Reading a minibinder interface on a bacterial STAS/SEC14 domain-containing protein

A glutamate on one of the target's helices is the most distinctive residue of this site: two arginines, a tyrosine and a threonine from the starting binder all meet it. The target is a bacterial STAS/SEC14 domain-containing protein, and the binder is a 70-residue, three-helix miniprotein.

Target sequence: METSSSQSSTEQILSAVSHLSLPELEQVFDRVLALQARRKAEHLSVAESALLMRINQGLPPELLRRVATLRAKREDESLSDTEYEELTRLTDRTEELHAERMTALVELAQLRGVSLPALMDHLGIRFPDNV

Starting binder: SRREKFLGRVREIIEVMAKAGISPDDIEKGADYYAYQTVGGDFANNPEFLEYYKRERRRWIKYYSKKYSQ

Predicted structure:
């Protein structure tokens, strides 16, 4: 059990509430429900902001730049064995980060109550053409 | 293999979308977005890999959409 001024305040509130008439108790209950609803709405806004930040952060630019450089060397057939191993590792990391971004997109779509394609379109994330 | 690792990630993403109640058509779009972003160049150079991906994608969407339907 943790002690805090919050727990002490809670016990004082419960003591005061125990002395209310039934109509007064019902009125207090309704106002507490309204306060709770406001607090839950604030938490949803924070969760949406966190997900949006994760989605918009994207992949690290230095990672993308290095992968692009190594892919160009592979196309030129100038990739060393060490660089090939690096490209493999960085490509795997890129795939992992893209999967994490997809998960965040799905979660945000659920929080906003919209379809995944509609969310992606709103955020400027384009679907590829059929291949 | 790298192809098996990639396909495993696609399957996991499809399951996540199906659990979220996303329709099969929208799951396909999300899966294709991920696949294009990660291995799109390999599809262009290896059409048999693209056809294998499409077959597995179709199978997983059907399976997970049915599994998580209510």
């Amino acid at each position: 059990m943790e002690t805090s001024s919050s727990q002490s305040s809670t016990e004082q509130i419960l003591s005061a509430v125990s002395h209310l008439s039934l109509p007064e108790l019902e009125q207090v209950f309704d106002r507490v429900l309204a306060l709770q609803a406001r607090r839950k709405a604030e938490h949803l806004s924070v969760a949406e902001s966190a997900l949006l930040m994760r989605i918009n952060q994207g992949l690290p630019p230095e990672l993308l730049r290095r992968v692009a450089t190594l892919r160009a060397k592979r196309e030129d057939e100038s990739l060393s064995d060490t660089e090939y191993e690096e490209l493999t590792r960085l490509t795997d990391r890129t795939e992992e980060l893209h999967a994490e971004r997809m998960t965040a997109l799905v979660e945000l779509a659920q929080l906003r109550g919209v379809s995944l394609p509609a969310l992606m379109d709103h955020l400027g994330i384009r679907f590829p053409d059929n291949v | 293999s790298r192809r098996e690792k990639f396909l495993g990630r696609v399957r996991e993403i499809i399951e996540v979308m199906a659990k979220a109640g996303i329709s099969p058509d929208d799951i396909e779009k999300g899966a294709d977005y991920y696949a294009y972003q990660t291995v799109g160049g390999d599809f262009a150079n290896n059409p048999e890999f693209l056809e294998y991906y499409k077959r597995e994608r179709r199978r997983w969407i059907k399976y997970y959409s049915k599994k998580y339907s209510q």

That glutamate is target E95. Beside it lies the acidic D92, and farther along come the nonpolar A99, M102, V106 and L116, followed by the target's C-terminal loop. All structures and outcomes here are computed from models of the interface, and none is measured. Each step mutates the best binder so far, called the template, and is compared with it.

Step 1. Binder R2 forms a salt bridge with target E95, and R9 with D92 and E95. Binder Y33 hydrogen-bonds to target R101 and packs against M102, M120, I125, R126, F127 and P128. Do R2H, R9K and Y33E do anything to binding at all?

Prediction: Yes, they weaken it greatly, and no reliable complex emerges. A charged glutamate probably suits the tyrosine's largely nonpolar pocket poorly, though the two lost arginines may matter too.

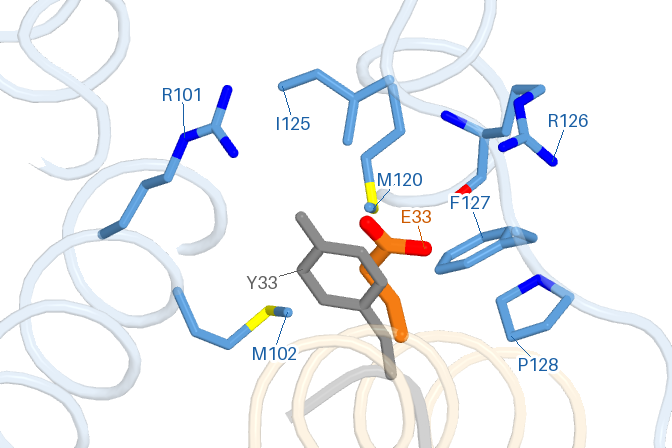
Y33E with target R101, M102, M120 and I125 to P128; in close-ups the old side chain is gray, the new one orange and the target blue. Each close-up shows one of several predicted models, with close polar atoms joined by dashes; the text goes by what most predictions agree on, which may be fewer bonds.

Step 2. Binder G41, N45 and R59 have no steady contact with the target. In which direction, if any, does binding move with G41E, N45R and R59K?

Prediction: Upward, and this variant becomes the template. E41 grazes target R71 and R74, while R45 forms a salt bridge with target E75 despite lying near the like-charged R74. K59 makes no steady contact, and binder Y33 loses its packing on target R126. Extending helix 2's contacts to this charged patch plausibly explains the gain.

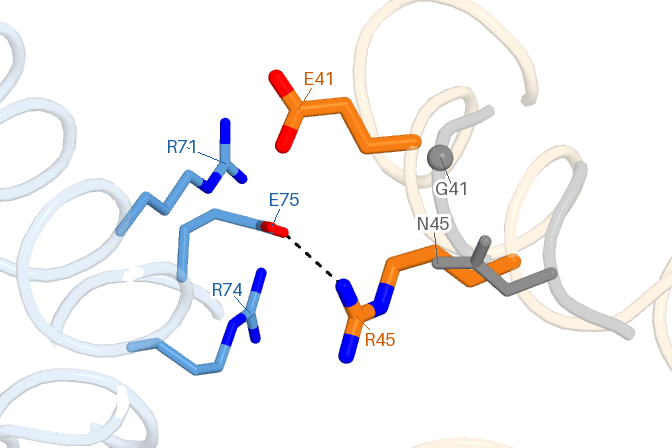
N45R and G41E with target R71, R74 and E75.

Step 3. Binder V16 rests on target V106, I22 on V106 and L116, and D26 on P117. What is the impact of V16L, I22L and D26W on binding strength?

Prediction: It falls sharply, leaving the binder's placement uncertain. The leucines keep the nonpolar chemistry but alter its shape, and tryptophan adds much bulk, so poor fit is a reasonable guess.

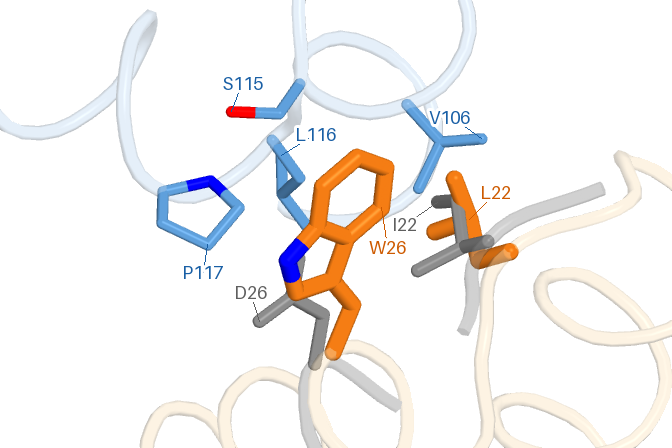
D26W and I22L with target V106, S115, L116 and P117.

Step 4. Binder I13 packs on target A99 and M102, Y33 sits in its pocket by target R101, and E41 brushes target R71 and R74. Do I13V, Y33K and E41D affect binding?

Prediction: Yes, it is much weaker, with no dependable docking. Lysine removes the ring and could put a positive charge beside target R101. Both charges tried at position 33 now accompany large losses, though neither is tested alone.

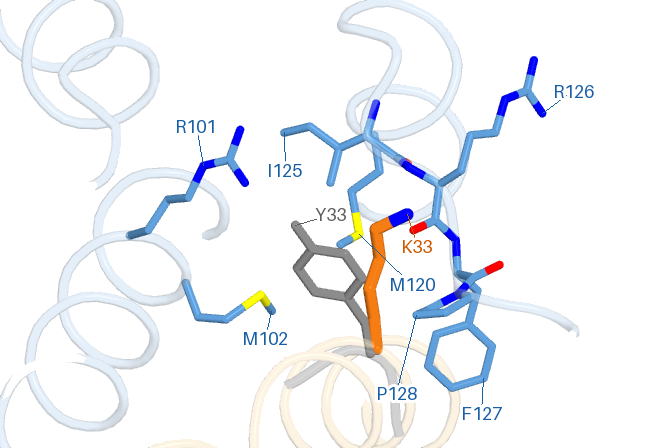
Y33K with target R101, M102, M120 and I125 to P128.

Step 5. Binder R2 touches target T91 and pairs with E95, D26 lies against target P117, and E41 is at the edge of the target's arginines. Which way does binding go with R2G, D26E and E41D?

Prediction: Steeply downward, and the model cannot settle on a complex. Glycine cannot make R2's salt bridge and may loosen the helix. The two acid swaps preserve charge but change reach, so they remain suspects.

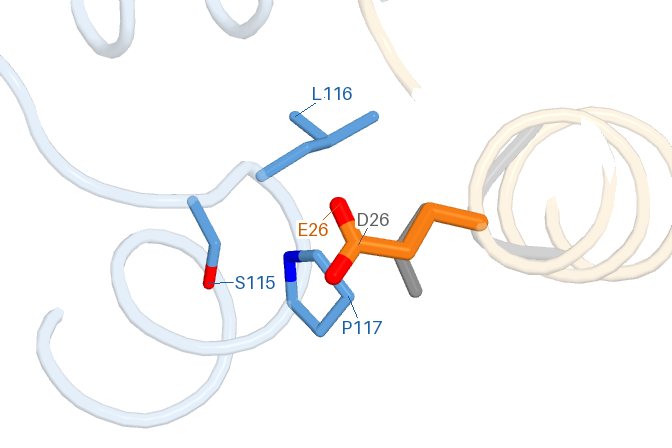
D26E with target S115, L116 and P117.

Step 6. Binder I13 contacts target A99 and M102, D26 meets target P117, and E41 skims target R71 and R74. How do I13V, D26W and E41Y affect binding strength?

Prediction: It drops a long way, and no trustworthy arrangement appears. Two acids give way to large rings, which may crowd target P117 and forfeit the attraction to the arginines.

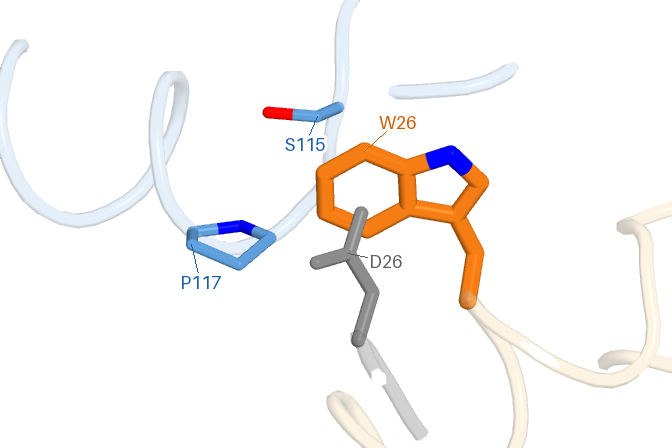
D26W with target S115 and P117.

Step 7. Binder Y34 hydrogen-bonds to the backbone of target E95 and packs on H98 and A99. Binder I13 also touches target A99, and E41 lies near target R71 and R74. Do I13F, Y34F and E41K change binding?

Prediction: Yes, they weaken it severely, and the binding mode is unresolved. Each offers a possible cause: F13 is bulkier, F34 lacks the hydrogen-bonding hydroxyl, and K41 brings positive charge toward arginines.

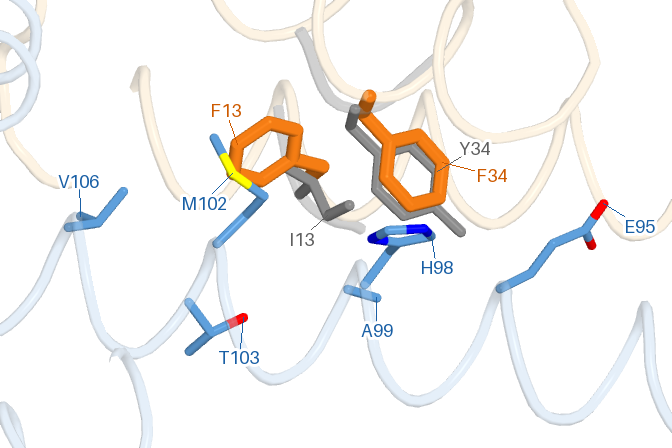
Y34F and I13F with target E95, H98, A99, M102, T103 and V106.

Step 8. Binder I13 sits against target A99 and M102, while E28 has no lasting target contact. In which direction, if any, do I13V and E28K shift binding?

Prediction: There is no clear shift, and the template stays. V13 keeps both contacts, and K28 just reaches target V131. Valine seems sufficient here, which suggests that the losses in steps 4 and 6 owe more to the other mutations.

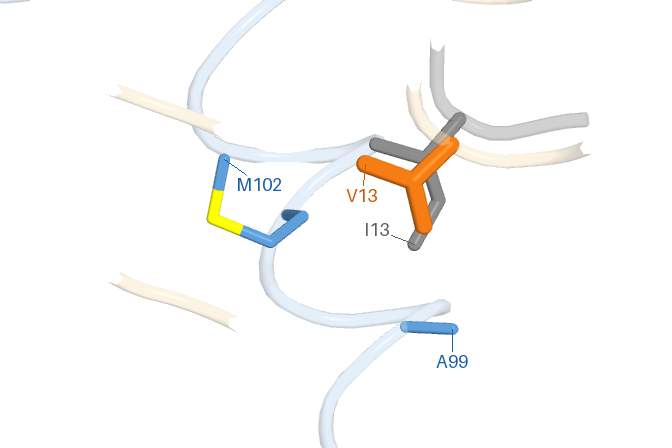
I13V with target A99 and M102.

Step 9. Binder R2 pairs with target E95, Y33 lies against target R101, M102, M120, I125 and P128, and Q37 lightly touches target H98. What do R2K, Y33A and Q37M do to binding strength?

Prediction: It decreases greatly, with no convincing complex. Alanine would leave the tyrosine's pocket mostly empty, a likelier cause than the two milder swaps.

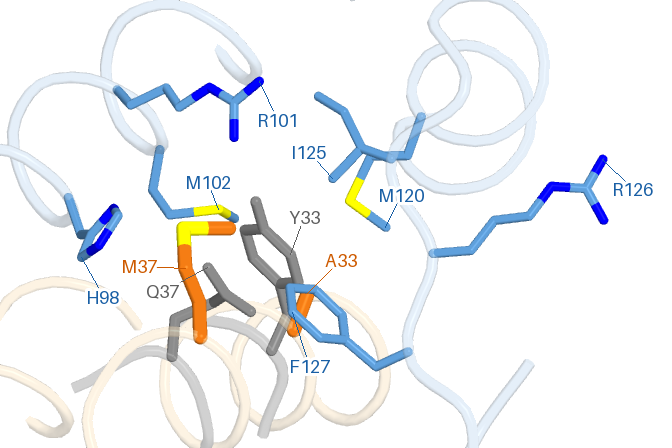
Y33A and Q37M with target H98, R101, M102, M120, I125, R126 and F127.

Step 10. Binder D26 packs on target P117, E41 is close to target R71 and R74, and R45 bridges to target E75. Do D26S, E41K and R45E make any difference to binding?

Prediction: Yes, it becomes far weaker, and the partners find no reliable fit. The two charge reversals could set lysine against arginines and glutamate against glutamate. Serine also changes the contact at target P117, so repulsion may be only part of the story.

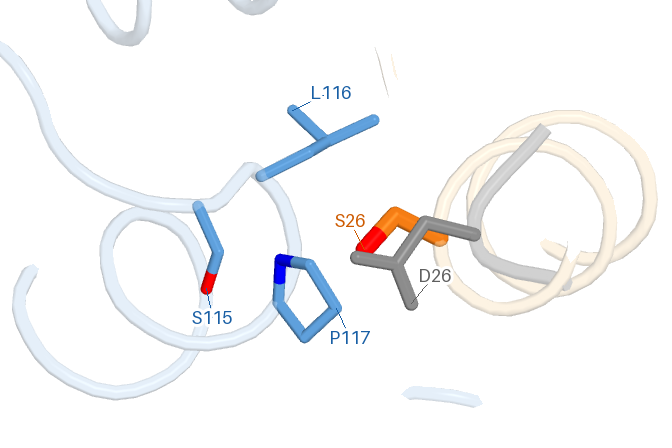
D26S with target S115, L116 and P117.

Step 11. Binder G30 barely reaches target M102 and L116, Y33 hydrogen-bonds to target R101, and T38 packs on target E95 and H98. Where does binding head with G30N, Y33F and T38S?

Prediction: Far downward, with the docking left in doubt. Phenylalanine keeps the ring but drops the hydroxyl, so the pocket may need both. However, asparagine may crowd the space over the glycine, and serine removes a packing methyl group.

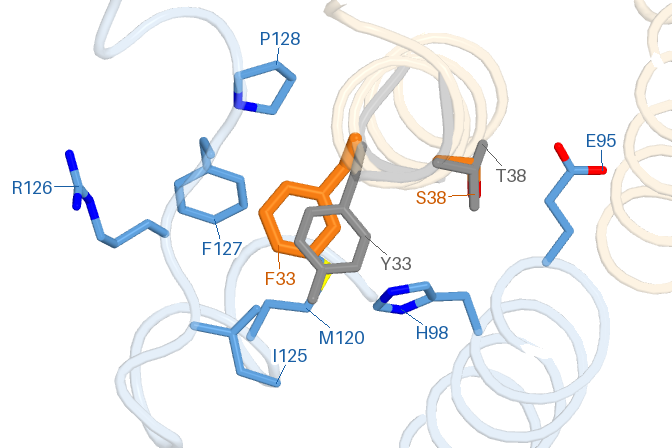
Y33F and T38S, laid onto the template's pose, with target E95, H98, M120 and I125 to P128.

Step 12. Binder R9 bridges to target D92 and E95 and also packs on E96, while I22 covers target V106 and L116. What is the effect of R9L and I22A on binding strength?

Prediction: It declines heavily, and no well-defined complex forms. Leucine cannot pair with the acids and alanine covers less nonpolar surface, so both ends of helix 1 probably lose support.

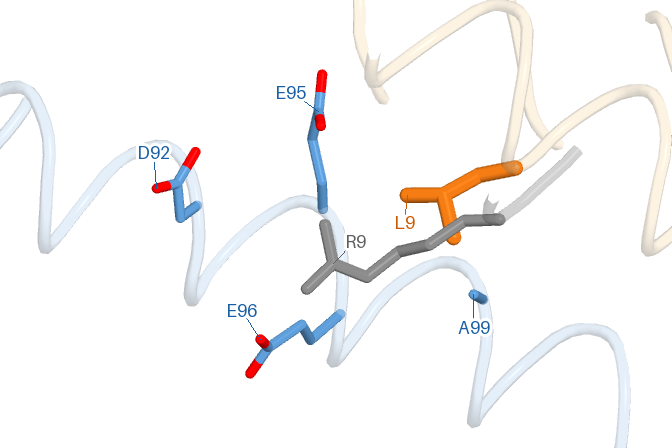
R9L with target D92, E95, E96 and A99.

Step 13. Binder G30 lies just within reach of target M102 and L116, while E41 and R45 face the target's R71, R74 and E75 patch. Do G30A, E41G and R45N alter binding at all?

Prediction: Yes, they weaken it drastically, and the binder has no assured position. Two mutations restore starting residues, undoing the contacts of step 2. Since the starting binder does dock with those residues, the added methyl at position 30 comes under suspicion, perhaps for lack of room.

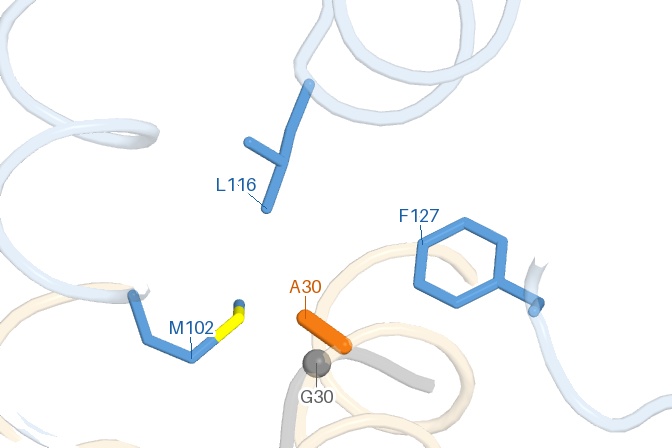
G30A with target M102, L116 and F127.

Step 14. Binder A20 packs on target Q110, and D26 on target P117. In which direction do A20V and D26Q take binding, if any?

Prediction: Sharply downward, without a credible complex. Branched valine may fit badly where alanine sits. Every replacement of D26 so far also accompanies a large loss, although its contact with a proline does not explain why aspartate would be special.

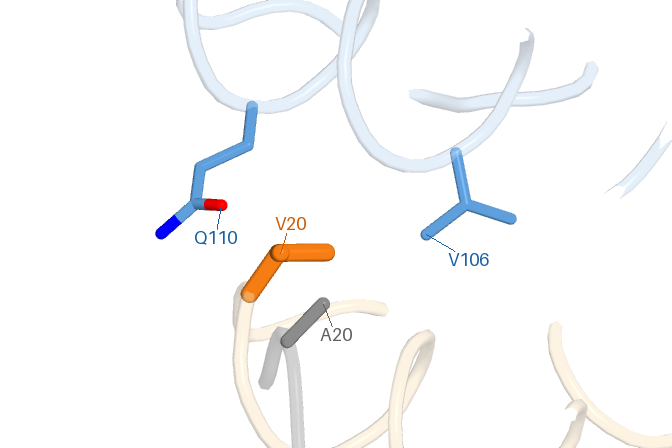
A20V with target V106 and Q110.

Step 15. Binder I13 rests on target A99 and M102, Y36 packs on target P128, and R58 has no steady target contact. How does binding strength respond to I13V, Y36M and R58D?

Prediction: It increases, and all three mutations enter the template. V13 keeps its contacts, M36 grazes target V131, and D58 stays clear of the target. Elsewhere, binder F6 gains packing on target E95 and binder D32 on target V131, while binder R2 loses its E95 salt bridge and nears target R74. As I13V accompanies no change in step 8, the other two are likelier contributors, but these mixed shifts give no clear reason.

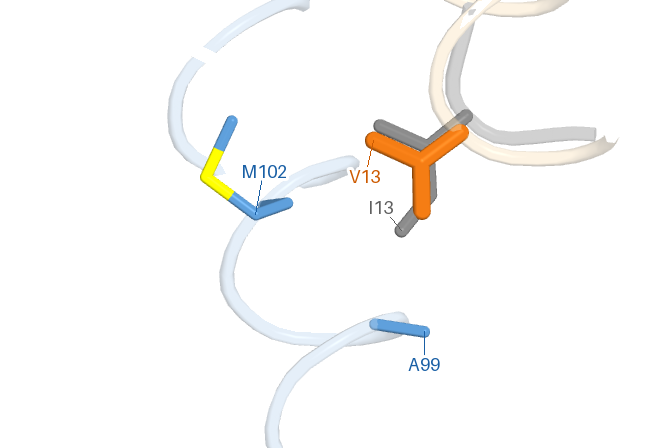
I13V with target A99 and M102.

Step 16. Binder A20 packs on target Q110 and hydrogen-bonds to it through the backbone. Binder R45 pairs with target E75, and K54 packs on target V131 and hydrogen-bonds to its backbone. Do A20S, R45K and K54A have any effect on binding?

Prediction: Yes, they weaken it greatly. K45 keeps the salt bridge, but S20 only skims target V106 and Q110, and A54 loses hold of the target. Binder F6 also leaves target E95. Looser contacts at Q110 and V131 probably outweigh the relief of having less like charge near target R74.

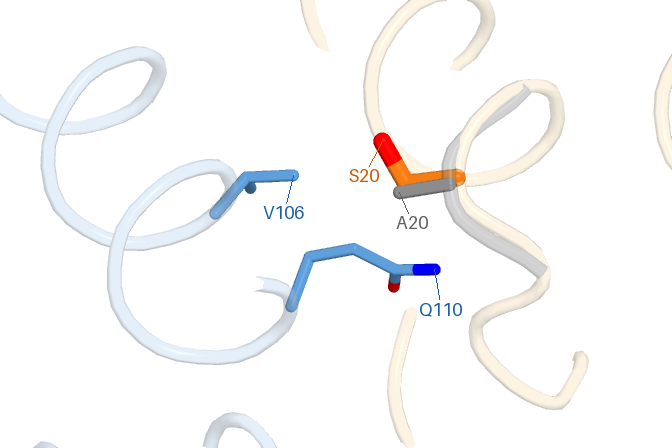
A20S with target V106 and Q110.

Step 17. Binder E28 makes no steady target contact, and V39 only brushes target E95. Which way, if either, does binding move with E28K and V39A?

Prediction: Upward, giving a new template. K28 lightly touches target V131, and A39 has no steady contact. Binder R2 moves away from target R74 and regains its salt bridge with E95, binder Y34 packs on that same glutamate, and binder E41 bridges to target R71. The smaller alanine may let helix 2 settle more closely, though E28K could contribute in this template.

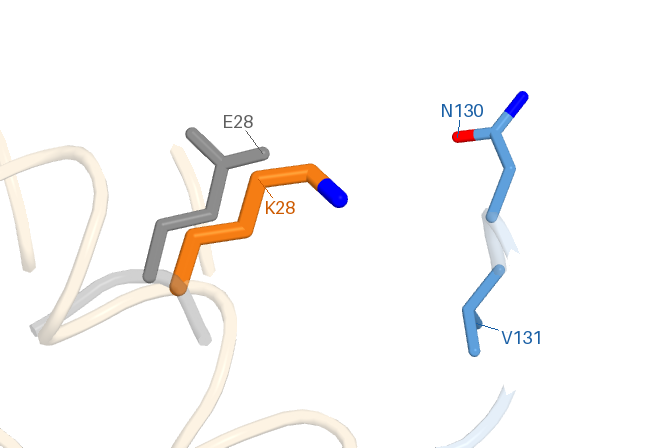
E28K with target N130 and V131.

Step 18. Binder V13 contacts target A99 and M102, and D32 touches target V131. Binder Y34 hydrogen-bonds to the backbone of target E95 and packs on E95, H98, A99 and M102. What impact do V13F, D32P and Y34Q have on binding strength?

Prediction: It falls steeply, and the complex cannot be placed with confidence. Proline may disrupt helix 2, glutamine gives up a broad aromatic contact, and phenylalanine may overfill position 13, as suspected in step 7.

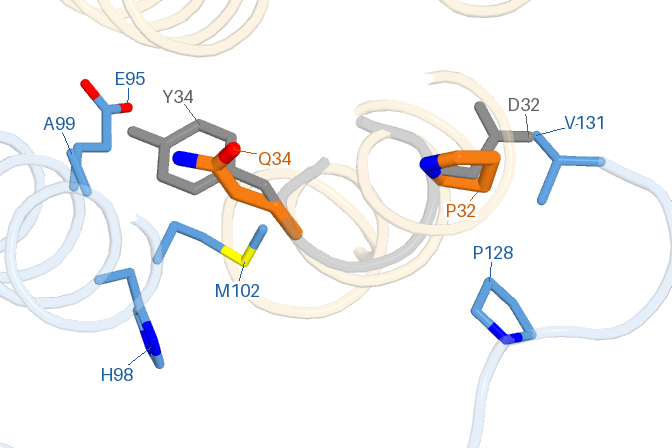
Y34Q and D32P, laid onto the template's pose, with target E95, H98, A99, M102, P128 and V131.

Step 19. Binder F6 packs on target E95, A20 on target Q110, and R45 on the like-charged target R74. Do F6I, A20I and R45M do anything to binding?

Prediction: Yes, it is far weaker, with no dependable pose. Isoleucine removes the ring at position 6, and methionine the charge at 45. Serine, valine and isoleucine at position 20 all accompany large losses, which suggests a small nonpolar residue fits best.

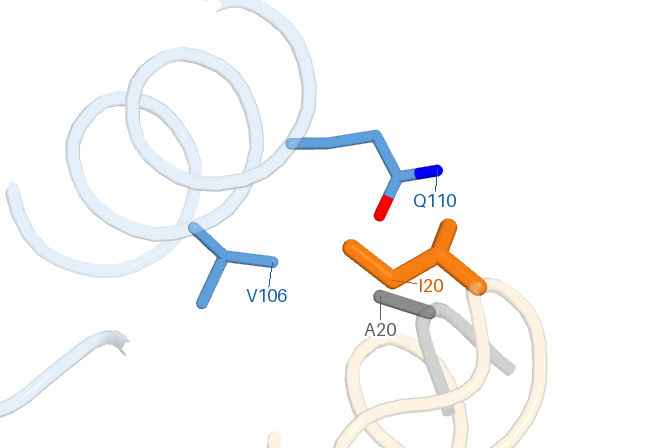
A20I with target V106 and Q110.

The best design is the template from step 17, which carries I13V, E28K, Y36M, V39A, G41E, N45R, R58D and R59K. It is predicted to bind far better than the starting binder, with a confidently modelled interface.

Final binder: SRREKFLGRVREVIEVMAKAGISPDDIKKGADYYAMQTAGEDFARNPEFLEYYKRERDKWIKYYSKKYSQ

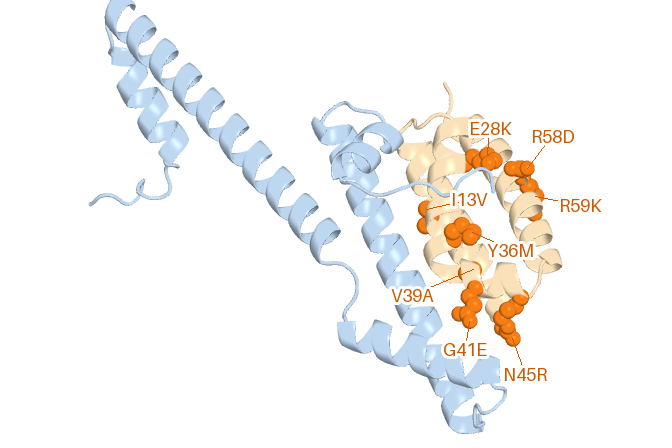
The final complex, with the target pale blue, the binder pale orange and the side chains that differ from the start as orange spheres.

What does this target want from a binder? Because the mutations come in groups, the answer rests on recurring patterns. The predictions favor positive side chains at binder positions 2, 5 and 9, facing target D92 and E95. They favor tyrosines at 33 and 34, where the rings pack around target M102 and hydrogen bonds reach target R101 and the E95 backbone.

Along the target's nonpolar stretch from A99 to L116, the favored binder has valine or isoleucine at 13, V16, M17, A20 and I22, with glycine at 30 and aspartate at 26 next to target P117. At the edges, binder E41 and D42 pair with target R71 and R74, beside the retained R45, while binder D32, M36 and K54 gather around target V131.

The predictions argue against replacing either tyrosine, stripping charge from the arginines of helix 1, reversing the charges at 41 and 45, and adding bulk at 13, 20, 26 or 30. The modelled gains come with changes around the rim that leave the central contacts largely intact.